Interviewer: Which surface of the target does this minibinder cover?

Designer: It covers a largely hydrophobic patch on a polysaccharide deacetylase from Carboxydocella, made up of a strand edge and the helices and loops around it.

Interviewer: The target sequence is: MCNVAWGEEYLPPLLKVLKDKNVKITFFVEGQWAQKNGDLVREIVAYGHEVENHGFRHVYPTRLGRRQLIEDITRTAEILRGLTGKPTVYYHPPYRDFNDFVISTAYETGHITVINNIDTIDWQKPAPEIILQRVKRKLRNGGIILIHPTAPTVLALPSLINQIRQEGYEIESIGKLLTNMSS

The 67-residue starting binder is: MTRAELDRRFRAIVEAAKRRDPSLADLDVGRPLAIIDSAEPGTQQVMAPDSEGRAREVPFRVRPRRR

Predicted structure:
């Protein structure tokens, strides 16, 4: 999964790597960013990626009142539907900040909350080799990897995709991953 | 995948868990609140509310695909 609230200059090269490797993922997009970057959101969809909800502004959802959180999620859903022609179904909370209130409130807006556990921490702009090691250490079936559009991420991404595939895994969007759920 | 198909899969997972663990008997199979990739090996969780509205974790698996 890729979270987008900034880094628009790195999205075109990131999308090219994904296209060249025949990889389709889920982008969790901030609504305020999407208003300013509608062409990039359309490009993400045109490459066959999922576009899903990251709230309107990058705020701590656990610190919002119920009405404020509903507005934050639903305003973003409306913006993204206008840009993509599809409703959003998944919500990823900013800062990975959630509790029972956040997930229940998001559900009432028609969204299922998704939480990753394989964090590249690529927003700190580490060496590309650090990104590869952070993923390798935690790589497993059904694992959810978080990236952002950063220069180190673009540099690491071809090798990261190769590394995941060499371990015998496939890389899929959240929606496709969940088609393989079982008890 | 459609939202209706997603809800159906969540229902099946929660129903199976309720059969295996009587302490989960009051979980609402119709309300898949969240999907959590756990730090613990081999575990992913779906969250569903109990009769008091508290979110409870239910393990599920992603079927492996190898080439």

How are mutants judged?

Designer: Each is compared with the reference, the best design so far, and its mutations carry forward only if it improves on it. Every structure and outcome here is computed, with no input from binding measurements.

Interviewer: Take L33→G. Binder L33, in the first strand, rests on target I103 and Y107 and pairs its backbone with T113. Does the mutant hold on as well as before?

Designer: No, it is predicted to hold on far less well, and no reliable bound arrangement emerges. Glycine probably removes useful hydrophobic cover and loosens the strand.

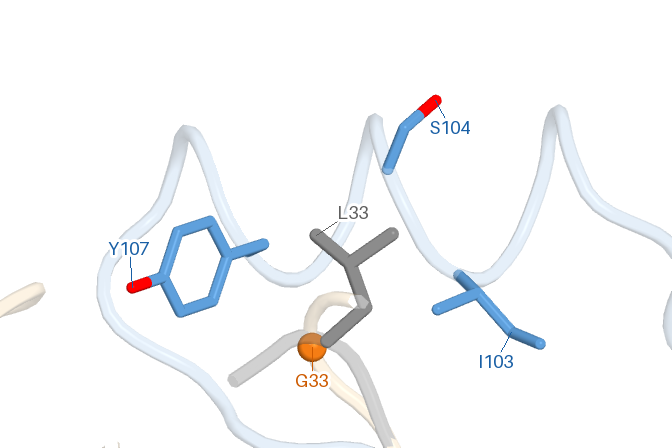
L33→G beside target I103, S104 and Y107, with the old side chain gray, the new one orange and target residues blue. Dashes in these pictures mark polar contacts in a single prediction; the text follows the consensus of the predictions, so the two can differ.

Interviewer: Binder F10, in the first helix, touches target I112 and M181. Does F10→Y make the binder less effective?

Designer: Yes, far less effective in the prediction, with no convincing placement. The added hydroxyl may be hard to accommodate against these nonpolar neighbours.

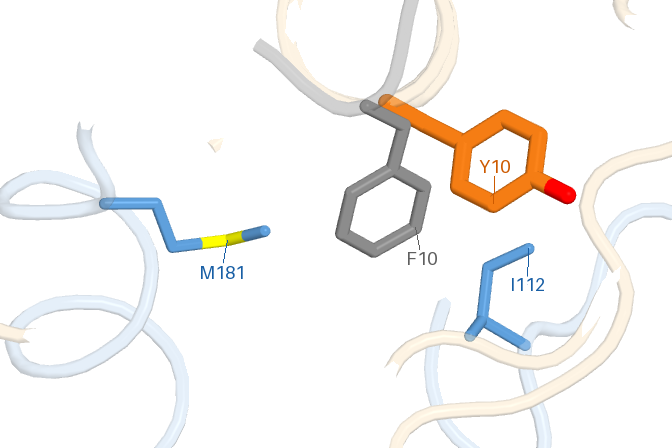
F10→Y beside target I112 and M181.

Interviewer: R67, at the binder's tail end, has no stable target contact. How does R67→H affect the favourability of binding?

Designer: Predicted favourability drops sharply, and the complex becomes uncertain. The contacts don't explain why.

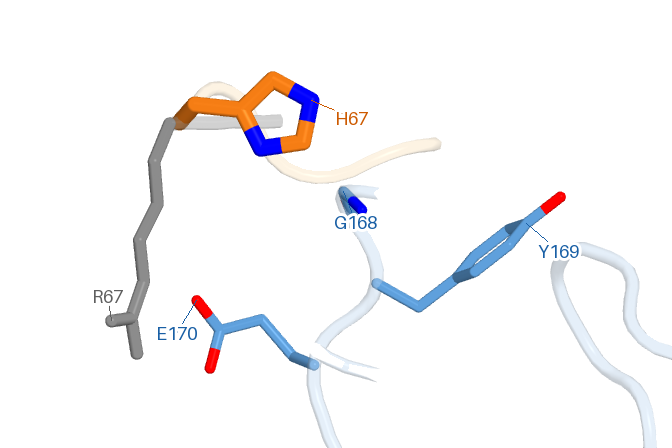
R67→H near target G168, Y169 and E170.

Interviewer: Consider A34→G, I35→V and Q44→L, in the binder's strands. A34 touches target I103 and T113. I35 touches target I112 and L178 and pairs with the T113 and I115 backbones. Q44 hydrogen-bonds to target G142's backbone. Does this mutant hold on as well?

Designer: Yes, and far better by prediction, so it becomes the reference. G34 only grazes the target, V35 keeps the backbone pairing but loses the packing, and L44 lies against target I144. Binder D37 loses its backbone bond to target I115 but gains a hydrogen bond to N117. Binder G42 pairs with target N141, and binder F60 reaches target L178. Smaller strand residues may let the binder settle while leucine adds hydrophobic contact, but no single mutation can be credited.

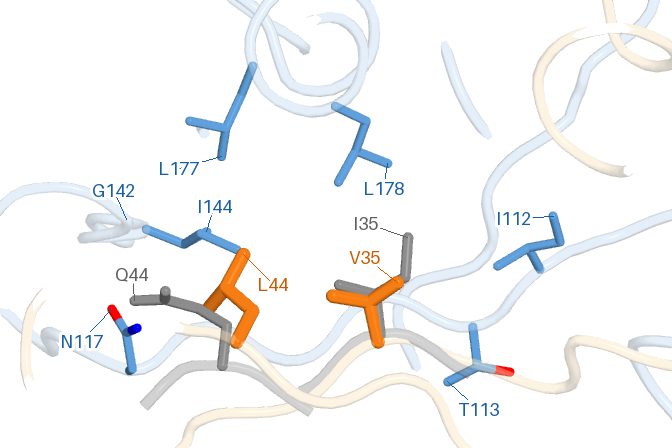
I35→V and Q44→L among target I112, T113, G142, I144 and L178.

Interviewer: In the binder's loops, P32 touches target Y107, A39 has no lasting contact, and V62 touches target G142 and L177 while its backbone bonds to N141. Do P32→S, A39→G and V62→I make it less effective?

Designer: Yes, predicted binding is far poorer, with no dependable pose. Losing proline and adding glycine might make the loops too flexible, though this mutant cannot separate the effects.

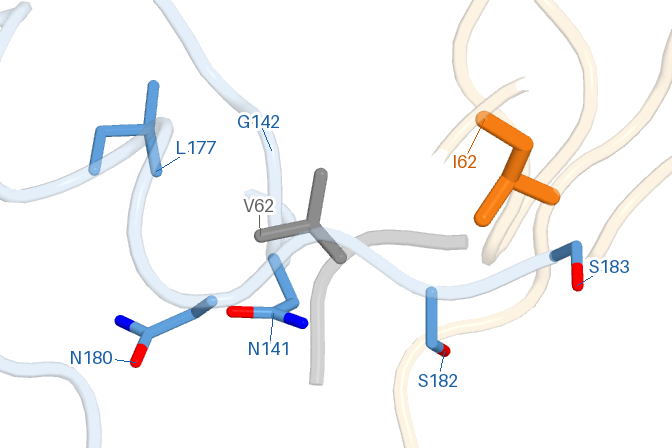
V62→I, laid onto the earlier design's pose, near target N141, G142 and L177.

Interviewer: Binder R3, in the helix, bonds to target G110's backbone and touches I112. Binder L33 covers target I103 and Y107 and, like V35, pairs with the target strand. With R3→E, L33→I and V35→G, is the hold as good?

Designer: No, the modelled hold is much weaker, and the binder has no clear position. Charge reversal, altered branching or a flexible glycine in the paired strand could each contribute.

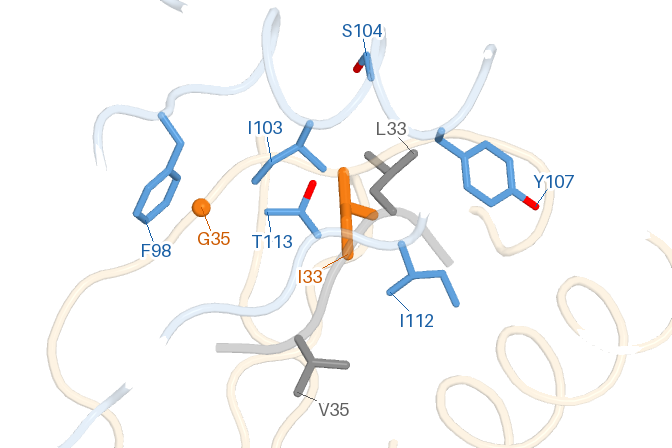
L33→I and V35→G near target I103, Y107, I112 and T113.

Interviewer: In the binder's third strand, R54 grazes target D100 and R61 pairs backbones with target S182. Just beyond, R63 touches and pairs with target N180. What do R54→L, R61→H and R63→K do to favourability?

Designer: Computed favourability falls steeply. Those contacts all survive, and K63 adds a backbone bond to target N141, so they leave the loss unexplained.

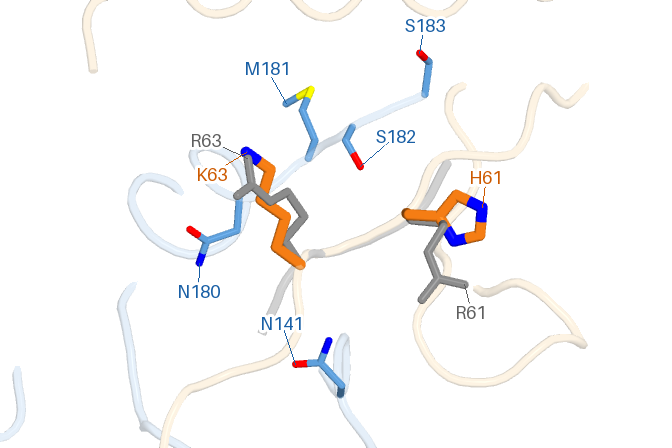
R63→K and R61→H near target N141, N180 and S182.

Interviewer: Binder M47, in the second strand, touches target I103. In the tail, P64 grazes target N141, and R65 forms a salt bridge with target E172, near K176. Does the M47→K, P64→I and R65→K mutant hold on as well?

Designer: No, it is expected to hold on far less well. K47 keeps the I103 contact and forms a salt bridge with target D100, and I64 meets target Y169 and E170. But the E172 bridge disappears, as do binder A55's bond to target D100 and binder P32's contact with target Y107. The gains apparently fail to offset the losses.

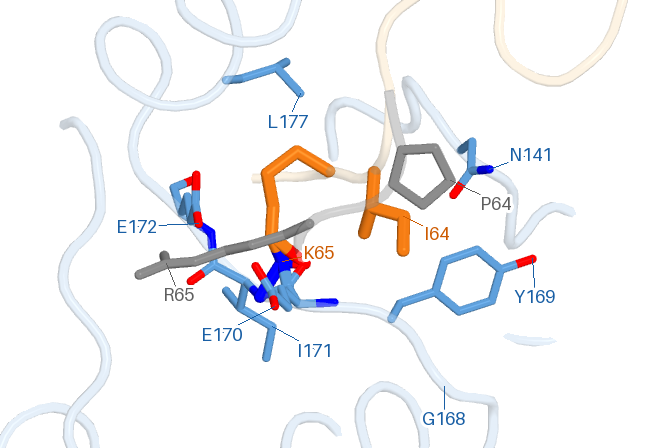
R65→K and P64→I near target Y169, E170 and E172, with the old binder laid onto the new pose.

Interviewer: On the binder's helix, L6 sits against target Y90, I112 and L178, while R9 bonds to target T179's backbone and touches M181. Strand residue I36 touches target I115. Do L6→Y, R9→Y and I36→V reduce its effectiveness?

Designer: Yes, greatly, according to the prediction, which gives no trustworthy complex. The tyrosines may crowd the helix face, and valine may reach less far.

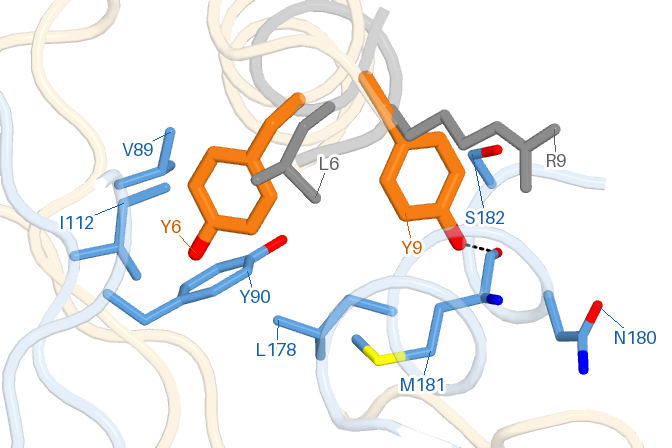
R9→Y and L6→Y near target Y90, I112, L178 and M181.

Interviewer: Binder P49, in the second strand, makes no consistent target contact. How does favourability respond to P49→L?

Designer: It is predicted to plunge, with no well-defined pose. Proline may help shape the binder itself.

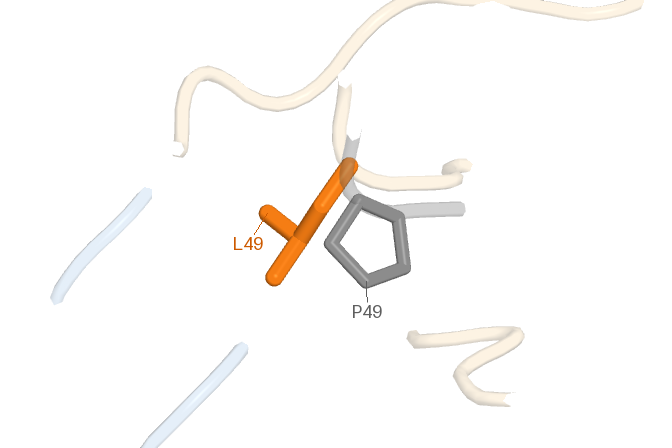
P49→L, with no target residue close enough to draw.

Interviewer: Take V62→I alone, where the binder's valine touches target G142 and L177 and bonds to N141. Does the mutant hold on as well?

Designer: Yes, the predicted hold is better, and this becomes the reference. I62 keeps those contacts and also reaches target M181, so its extra carbon probably fills hydrophobic space. The earlier loss involving V62→I therefore seems due to P32→S, A39→G or the combination.

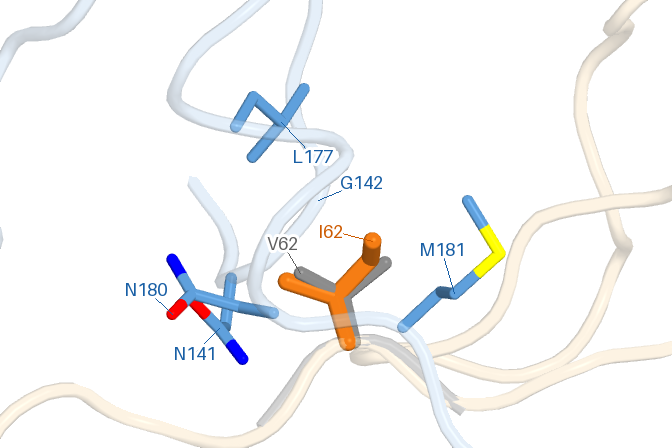
V62→I beside target N141, G142, L177 and M181.

Interviewer: On this reference, binder P49 still lacks a regular target partner. Does P49→L make it less effective?

Designer: Yes, far less effective as modelled. Leucine finds no lasting contact either, which again suggests a structural role for proline.

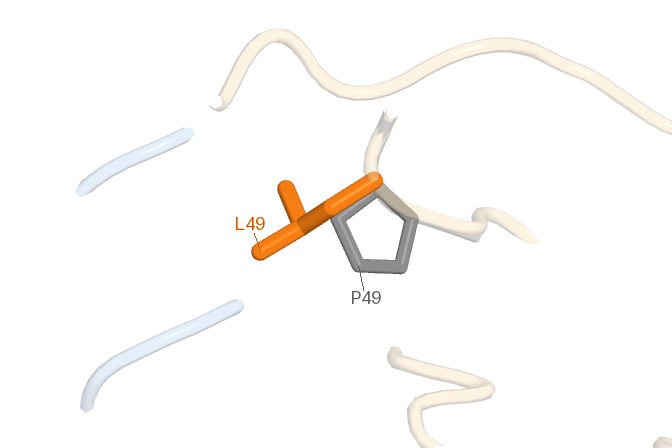
P49→L, with no target residue within drawing range.

Interviewer: Binder R3 contacts target G110 and I112, L33 covers target I103 and Y107, and loop residue G42 pairs with target N141. How do R3→K, L33→G and G42→D affect favourability?

Designer: Computed favourability goes far down. K3 lies against target V89, G110, H111 and I112 without arginine's hydrogen bond. G33 keeps only its backbone pairing, D42 loses the N141 bond, and binder L44 leaves target I144. Lost packing and hydrogen bonds plausibly share the blame.

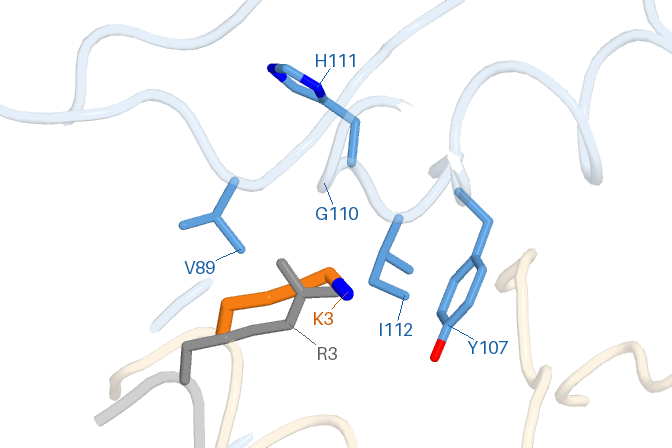
R3→K near target V89, G110, H111 and I112.

Interviewer: Suppose R3→K and L33→G, with the same original contacts, come with A55→M. Binder A55, in the third strand, bonds through its backbone to target D100. Is the hold as good?

Designer: No, it is predicted to be far weaker. M55 keeps that bond and adds packing against target D100, I103 and S104. However, K3 again lacks the hydrogen bond and G33 the packing, while binder L6 and L44 leave target L178 and I144. Every mutant with G33 fares badly, suggesting that backbone pairing alone is insufficient there.

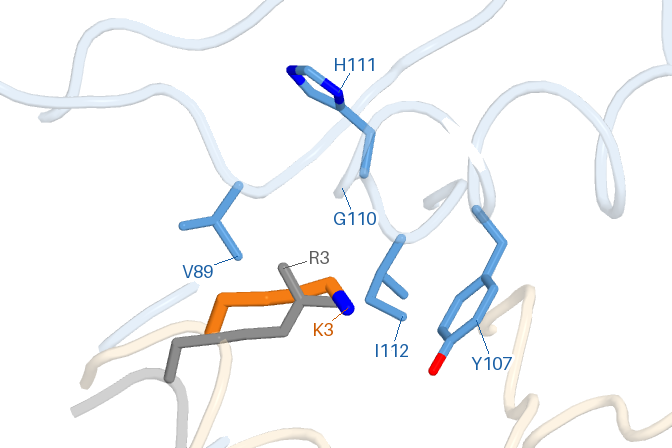
R3→K beside target V89, Y107, G110 and I112.

Interviewer: Binder P64, in the tail, only brushes target N141. Does P64→V make the binder less effective?

Designer: Yes, it is predicted to be less effective. V64 sits more fully against N141, but binder R65 loses its salt bridge to target E172. Proline may orient the tail for that bridge, which also vanishes in the mutant containing I64 and K65.

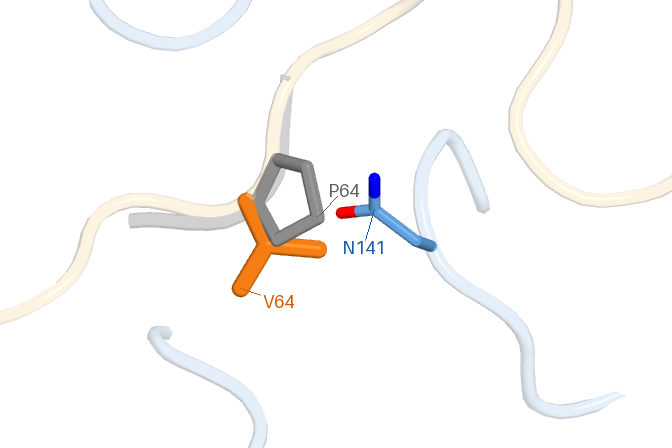
P64→V beside target N141.

Interviewer: Which design comes out best?

Designer: The one carrying A34→G, I35→V, Q44→L and V62→I, which is predicted to bind far better than the start, with a confidently modelled interface.

Its sequence is: MTRAELDRRFRAIVEAAKRRDPSLADLDVGRPLGVIDSAEPGTLQVMAPDSEGRAREVPFRIRPRRR

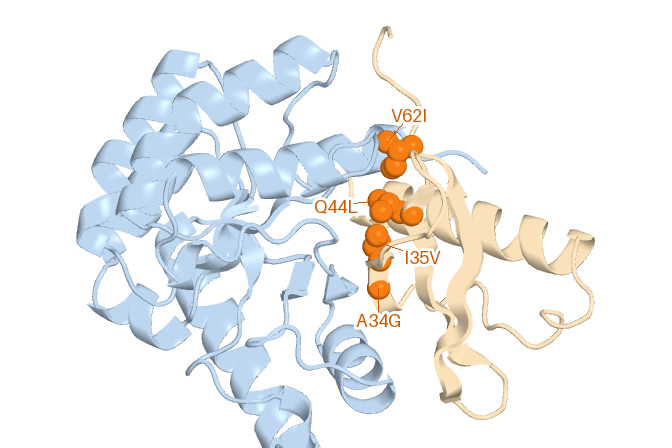
The final complex, with the target pale blue, the binder pale orange and side chains that differ from the start as orange spheres.

Interviewer: What does this target want from a binder?

Designer: The predictions favour a strand that pairs with target T113 and I115, surrounded by well-fitted hydrophobic side chains. Binder L33 covers target I103 and Y107, L6 meets target Y90, I112 and L178, and F10 and I62 meet target M181. Binder G34, V35 and L44 are favoured as a set.

Around that core, the preferred design has polar links from binder R3 to target G110, D37 to target N117 and R140, G42 to target N141, and R65 to target E172, though their separate contributions are unknown.

The predictions argue against glycine at binder position 33, tyrosine at 10, and casual replacement of P49, P64 or R67, which seem to matter despite having little contact with the target.